# Tuning a helical minibinder against a Clp protease subunit

The surface this binder covers is a patch of strands, loops and helix on the ATP-dependent Clp protease proteolytic subunit from Taxaceae, with hydrophobic side chains bordered by polar ones. All structures and binding outcomes here are computed rather than measured.

Target: MVADPTIPKVPFEVPSEEEPTWVEVFYRLFRGRILFLGKPLDDESADAILKSMVYLNQENPTQNLYLFTHCRGGGMASGVAIYDFMQYLTGEVITIGVGLNASMGAFILHGGTRGKRAITPNGRMMIHQPYLSSYDDEEEEEEDDDDPDFKFEDPGFEAFYLRYLRQYITNMYVETSGTDYDTIHSLMERDHYLDPHTSVNLGLVDQVGTFGLWPPPKEDEGDEDYEEYEYYEDYEDDEPFDDNW

Starting binder: DPSEKVQDALGEIFPDMLAMVMQGGDEGELEEFLEEEPIDDLSPEEQEEFTEDAKELFEVIKAVVKNIRKEQ

Here is the predicted structure of the unmutated complex.
Amino acid sequence: MVADPTIPKVPFEVPSEEEPTWVEVFYRLFRGRILFLGKPLDDESADAILKSMVYLNQENPTQNLYLFTHCRGGGMASGVAIYDFMQYLTGEVITIGVGLNASMGAFILHGGTRGKRAITPNGRMMIHQPYLSSYDDEEEEEEDDDDPDFKFEDPGFEAFYLRYLRQYITNMYVETSGTDYDTIHSLMERDHYLDPHTSVNLGLVDQVGTFGLWPPPKEDEGDEDYEEYEYYEDYEDDEPFDDNW
Amino acid sequence: DPSEKVQDALGEIFPDMLAMVMQGGDEGELEEFLEEEPIDDLSPEEQEEFTEDAKELFEVIKAVVKNIRKEQ
Repeated sequence: MVADPTIPKVPFEVPSEEEPTWVEVFYRLFRGRILFLGKPLDDESADAILKSMVYLNQENPTQNLYLFTHCRGGGMASGVAIYDFMQYLTGEVITIGVGLNASMGAFILHGGTRGKRAITPNGRMMIHQPYLSSYDDEEEEEEDDDDPDFKFEDPGFEAFYLRYLRQYITNMYVETSGTDYDTIHSLMERDHYLDPHTSVNLGLVDQVGTFGLWPPPKEDEGDEDYEEYEYYEDYEDDEPFDDNW
Repeated sequence: DPSEKVQDALGEIFPDMLAMVMQGGDEGELEEFLEEEPIDDLSPEEQEEFTEDAKELFEVIKAVVKNIRKEQ
């Protein structure tokens, strides 16, 4: 749904112009270092998020990035790529889960900076990762009758790779949640919709609600963040430098 | 526990709620929007869940938007 013509537009005000420019709502968020993962992951949506993260990091490598998620999952390789890139960013990544975040969506939500991961009070997390390697059976069925002749372009390579990724995901959850392997593994094997309190208790996120994480604390009334005047000095609104942005 | 239909519906209206908030909309406009675009497949219980969750999501969006505008 990239560039979907149904994506609503919002006014974006440029101080040097009399009329606002209408832009897609997600672009407006992007200008404020806010990314929203609101649809299932595929190559296109993952690529858009990754490119946005690369750009924002290059624009200001020390400023925080805010990632809001509402994602039921999607391609496992895509989710891992996003997760890995989040670990690469030099600034902190504040993740805020809204609504349901499941499978790869839950993993990305978990991938925020420790202590800076939140879920909304009506949110849910499910870390079940379907499509376990037990699906190698399609190879066995052919094996029954055809031959020991080895077929190598089979879905077996894909299943093997997905099994590897699932193990990686499991290991990351264990490393960064504080919850033991057996518990994480059990939650990843079946659909368990975790309420926000349980998600925090398991260390999958750090808090229920956004207090202290969003909005960023105001200091000096100075602009707190990246879209402040230094970056936003793309001559947006021209407010006093370090204060009211 | 969470209704999958409700979650899908929330995802579908999220861009509209976001744009609504960015243009100064309030909960009254959200309620009008929800009445004009009913979700036909929801049971009465699911409709109540959807409405409550949409309002909460709307409040999160309001907090997000206020911060990115800074001075508006």

The 72-residue binder lays helix 1 along the target's Arg72, Leu100, Phe36 and Phe26, while helix 3 runs from the target's Asn122 to Trp214. Substitutions are always in the binder, and each round is compared with the parent sequence, meaning the best design so far.

## The two contact helices

Round 1 is Pro2His + Met22Glu + Leu57Thr + Ala63Pro. Per the model, binding moves sharply downward, and no reliable pose emerges. In the parent sequence, Pro2 rests on the target's Arg124 and Tyr193, Met22 on its Val10 and Arg28, and Leu57 on its Val98. Ala63 makes a backbone hydrogen bond to the target's Trp214. A proline inside helix 3 is a plausible culprit, since it interrupts helical hydrogen bonding, but the effects cannot be separated.

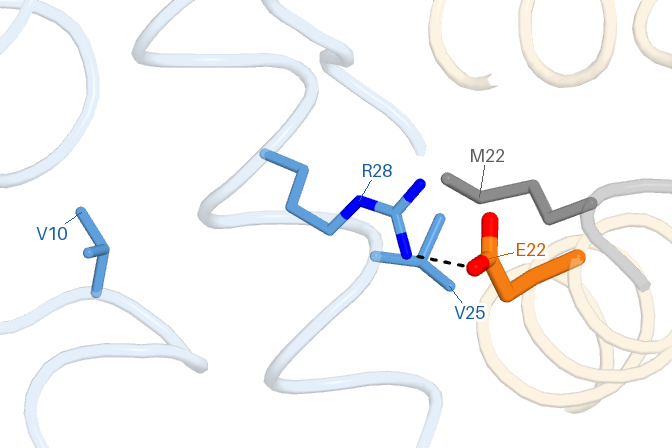
Met22Glu near the target's Val10, Val25 and Arg28, with the old side chain gray, the new one orange and target residues blue. Each close-up shows one of several predicted models, with close polar atoms joined by dashes; a bond that most other predictions lack is treated as absent in the text.

In round 2, with Glu52Tyr, affinity is expected to decrease a great deal. Glu52, in helix 3, only grazes the target's Asn122, yet the variant has no dependable placement. A bulky ring may be hard to accommodate at this edge, though the contacts don't establish that.

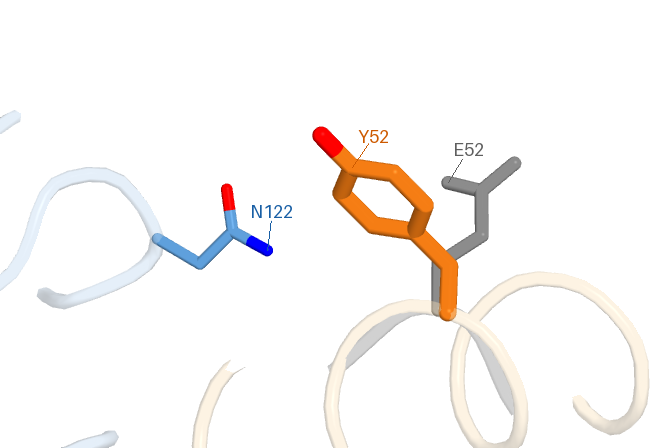
Glu52Tyr beside the target's Asn122, with the variant laid onto the earlier pose.

Round 3 tries Pro15Phe, which is predicted to bind far worse than the parent sequence. Pro15 sits in helix 1 against the target's Pro8 and Phe26, and with phenylalanine the model finds no convincing complex. I infer that the spot suits a compact residue, or that the helix needs the shape proline gives it.

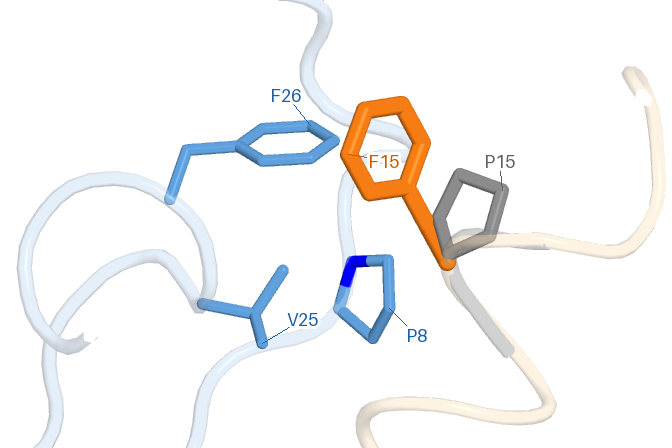
Pro15Phe, laid onto the earlier pose, near the target's Pro8, Val25 and Phe26.

For round 4, Glu4Met + Leu57Asn, modelled binding improves. Near the start of helix 1, Glu4 has a salt bridge to the target's Arg72; Met4 instead lies against its Arg72, Leu100 and Tyr193. Asn57 keeps leucine's contact with the target's Val98 and adds a hydrogen bond to its Asn122. As the pose shifts, binder Asp53 also gains a backbone hydrogen bond to that asparagine. Flexible methionine suits a largely nonpolar patch and an amide suits a polar neighbour, so either could be responsible. Both carry forward.

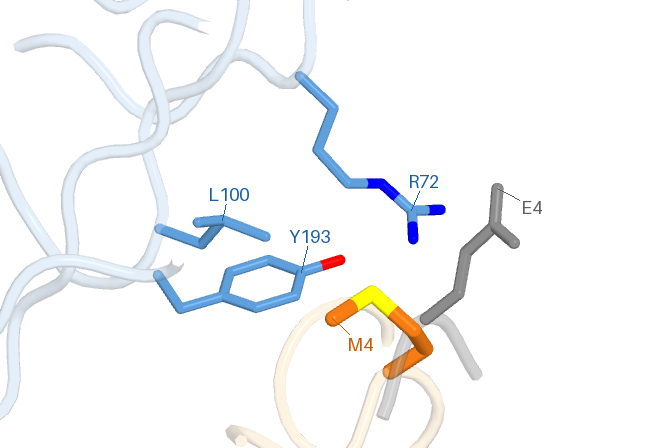
Glu4Met with the target's Arg72, Leu100 and Tyr193.

Round 5 is Glu52Ala, and the predicted effect is stronger binding. Neither side chain holds a steady target contact, but the binder repositions. Its Gln7 reaches the target's Arg124, its Leu10 meets Asn122, and its Gln23 hydrogen bonds to the backbone of Lys9. Meanwhile, binder Pro2 leaves the target's Arg124 and Tyr193, and Met4 leaves Arg72. Together with the tyrosine result, this suggests position 52 prefers something small and helix-friendly. Ala52 joins the parent sequence.

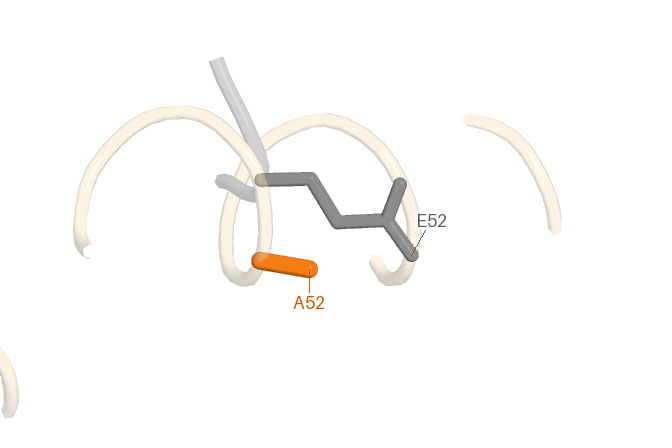
Glu52Ala, with no target residue close enough to draw.

Under round 6's Leu10Glu + Glu12Ser + Glu56Phe + Gln72Leu, the modelled interaction is strongly disfavoured, with no trustworthy pose. Beforehand, Leu10 touches the target's Asn122, Glu12 hydrogen bonds to its His70, Glu56 lies on its Pro121, and terminal Gln72 brushes its Arg28 and Gly32. Adding charge at position 10, shortening position 12 or crowding position 56 could each do harm.

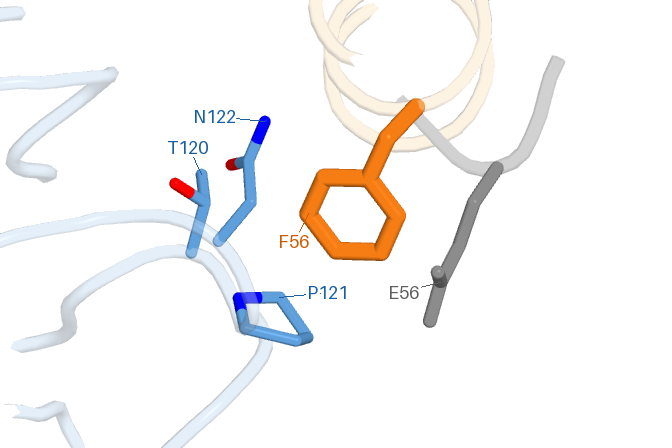
Glu56Phe beside the target's Thr120, Pro121 and Asn122.

Round 7 combines Asp16Leu + Leu18Met + Met22Asp + Gln72Asn, and computed binding moves steeply downward. Met18 keeps leucine's contact with the target's Val25 but trades Leu29 for Phe26 and Phe36. Asp22 exchanges methionine's packing on the target's Val10 and Arg28 for a Val25 contact and a salt bridge to Arg28. Positions 16 and 72 lose their faint contacts, and the shifted pose pulls binder Pro15 off the target's Phe36, among other changes. The salt bridge evidently doesn't rescue this set, perhaps because an acid is costly to bury among nonpolar groups.

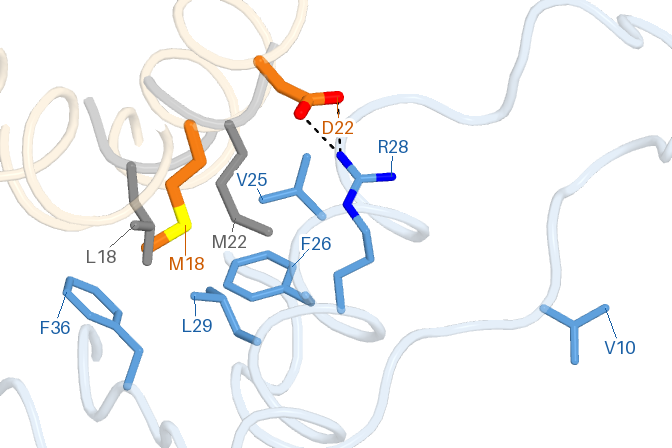
Met22Asp and Leu18Met among the target's Val10, Val25, Phe26, Arg28, Leu29 and Phe36.

## The loop outside the contact face

With Asp40Tyr in round 8, affinity is expected to stay put. This loop position has no lasting target contact as either residue, so the ring apparently finds nothing to pack against. Binder Asp53 gains a hydrogen bond to the target's Asn122, but the parent sequence stays.

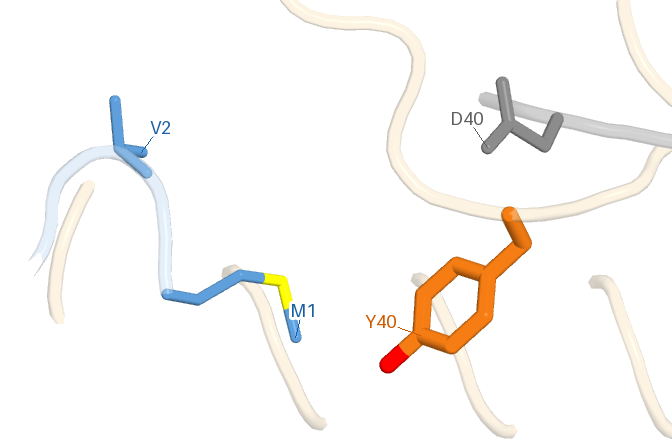
Asp40Tyr with the target's Met1 and Val2.

Round 9's Pro38Phe variant is predicted to bind about as well as the parent sequence. The pose shifts, but neither residue engages the target, which probably explains the indifference. It is not kept.

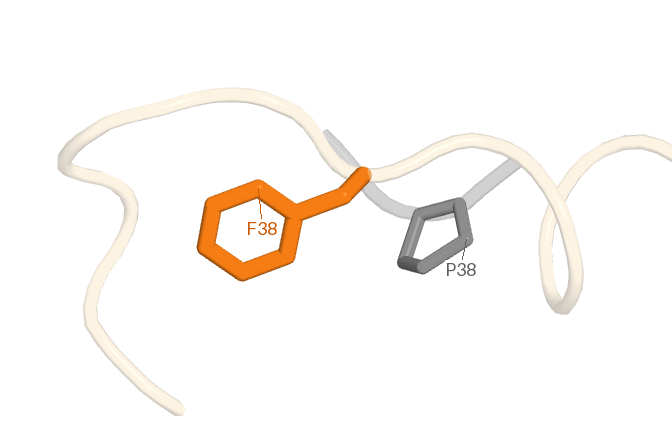
Pro38Phe, with no target residue near enough to show.

For Glu37Ile in round 10, computed binding improves. This loop position also lacks steady target contact before and after, yet the pose changes. Binder Leu18 moves from the target's Val25 to Phe68, and Met22 from Val10 to Ile34. Binder Gln23 gains a hydrogen bond to the backbone of the target's Pro11, while Gln7 leaves Arg124. The effect looks indirect, and the contacts don't reveal its cause. Ile37 carries forward.

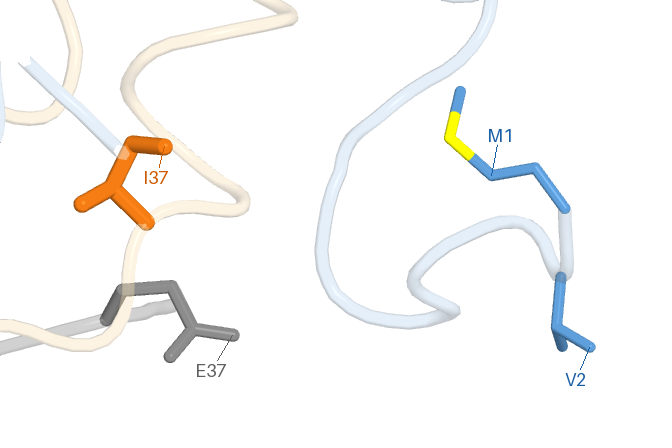
Glu37Ile with the target's Met1 and Val2.

## The helix ends and the aromatic patch

Round 11 is Glu71Trp, whose predicted effect is weaker binding. At the end of helix 3, Glu71 packs against and hydrogen bonds to the target's Asn64 and Tyr66, whereas Trp71 finds no stable partner. The binder shifts, making some new helix 1 contacts but losing those gained in round 10. Tryptophan cannot accept hydrogen bonds as a carboxylate does, which plausibly explains the drop.

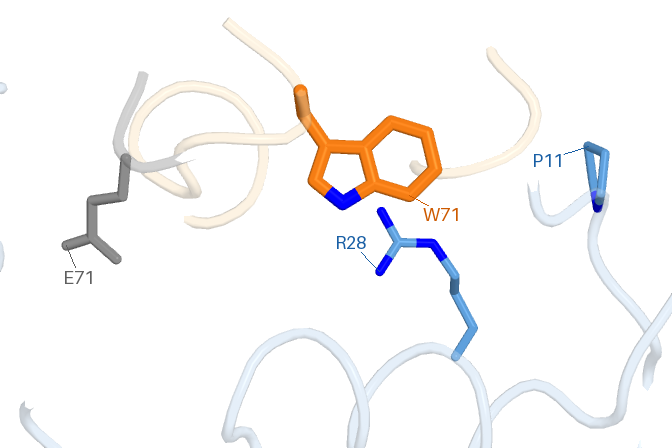
Glu71Trp with the target's Pro11 and Arg28, the old binder laid onto the new pose.

Under Phe14Met in round 12, the predicted interaction is essentially unaffected. Both side chains reach from helix 1 to the target's Phe36, Phe68 and Val98, so this site seems to need hydrophobic bulk more than a ring. The parent sequence keeps Phe14.

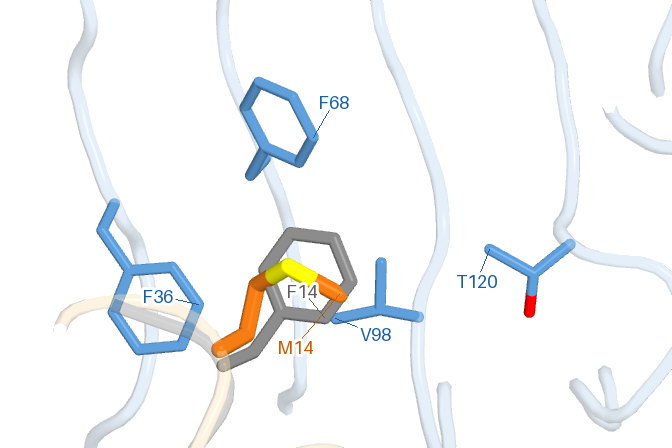
Phe14Met among the target's Phe36, Phe68, Val98 and Thr120.

In round 13, Asp16Glu + Pro38Asp moves modelled binding neither up nor down. Glu16 rests on the target's Pro8 just as aspartate does, and position 38 stays out of contact. Binder Gln7 replaces Met4 against the target's Arg124, and Gln23 loses its hydrogen bond to the target's Pro11. A conservative swap and a remote one appear to change little, and neither is retained.

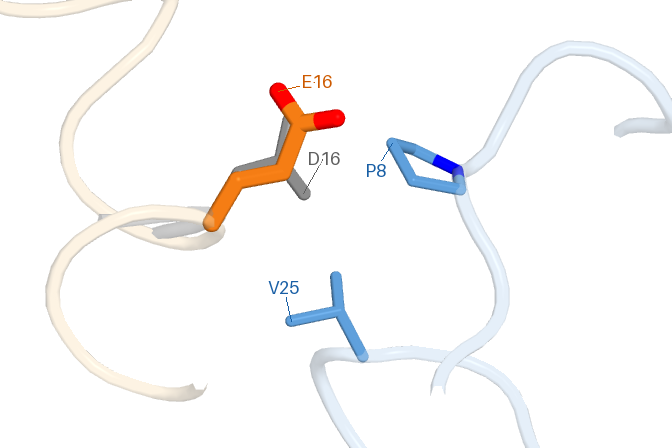
Asp16Glu near the target's Pro8 and Val25.

With round 14's Asp1Asn + Phe14Met + Glu56Asp + Ile68Val, affinity is expected to increase. Asn1 settles on the target's Tyr193, where aspartate has no steady contact, and in the shifted pose binder Pro2 packs on the target's Leu100, Arg124 and Tyr193. Val68 keeps isoleucine's contacts with the target's Ile34 and Tyr66 and adds Trp214. There are losses too: Met14 retains only the target's Phe36, binder Leu10 leaves its Asn122, and the shorter Asp56 merely skims its Pro121 and Asn122, giving up a hydrogen bond.

Better seating at both ends may outweigh those losses. Phe14Met alone is neutral and the others are not isolated, so no single substitution earns the credit. All four carry forward.

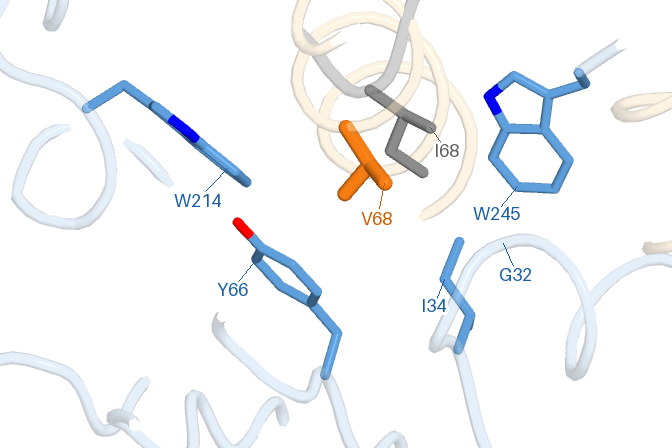
Ile68Val with the target's Ile34, Tyr66 and Trp214 among its neighbours.

Round 15 tries Gln7Leu, which is expected to bind far worse than the parent sequence. Gln7, in helix 1, hydrogen bonds to the target's His70 and the backbone of its Leu100, while also packing on that leucine. Leu7 packs on the target's Gly99, Leu100 and Arg124 but makes neither bond. The pose shifts, separating binder Pro2 from the target's Leu100 and Met4 from Arg72. Extra nonpolar contact seems a poor replacement for an amide that fixes the helix in place.

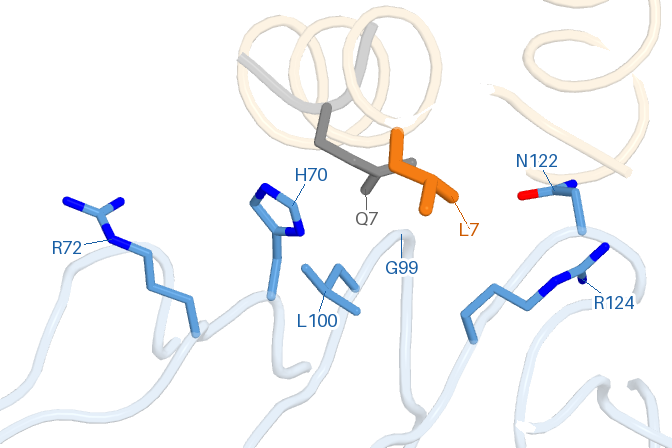
Gln7Leu among the target's His70, Arg72, Gly99, Leu100, Asn122 and Arg124.

## The assembled interface

The best design comes from round 14. It carries Asp1Asn + Glu4Met + Phe14Met + Glu37Ile + Glu52Ala + Glu56Asp + Leu57Asn + Ile68Val and is predicted to bind far better than the start, with a confidently modelled interface.

Final binder: NPSMKVQDALGEIMPDMLAMVMQGGDEGELEEFLEEIPIDDLSPEEQEEFTADAKDNFEVIKAVVKNVRKEQ

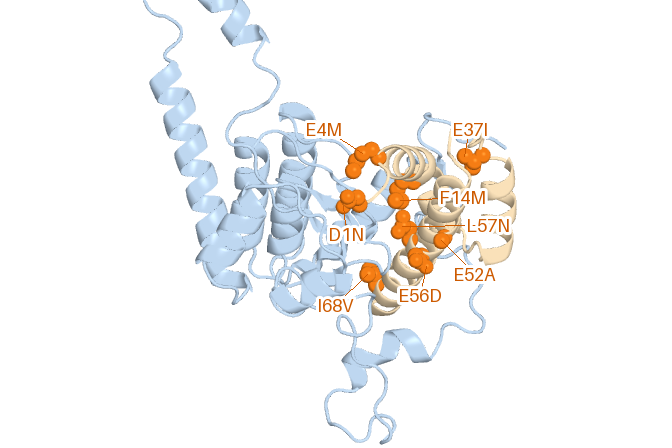
The final complex, with the target pale blue, the binder pale orange and side chains that differ from the start as orange spheres.

The predictions favor a hydrophobic contact face held by well-placed polar groups. On helix 1, they favor an amide at position 7 for the target's His70 and Leu100 backbone, compact Pro15 against its Pro8 and Phe26, and either phenylalanine or methionine at position 14 against its Phe36. Binder Pro2 and Met4 cover the target's Leu100 and Tyr193, Asp8 pairs with its Arg72, and Leu18 and Met22 lie on its Leu29.

On helix 3, the favored design uses Asn57 for the target's Asn122, aliphatic Ile61, Val64 and Val68 across its Phe68, Ile34 and Trp214, and Glu71 for its Tyr66. Support for Met4, Asn57 and Val68 comes only from combined substitutions. Away from direct contact, the predictions favor small Ala52 and, for unclear reasons, Ile37, while positions 38 and 40 look tolerant.

The models argue against large aromatics at binder positions 15, 52 and 71, and against leucine at position 7. Acids at position 22 and proline within helix 3 are also suspect, though they appear only alongside other changes.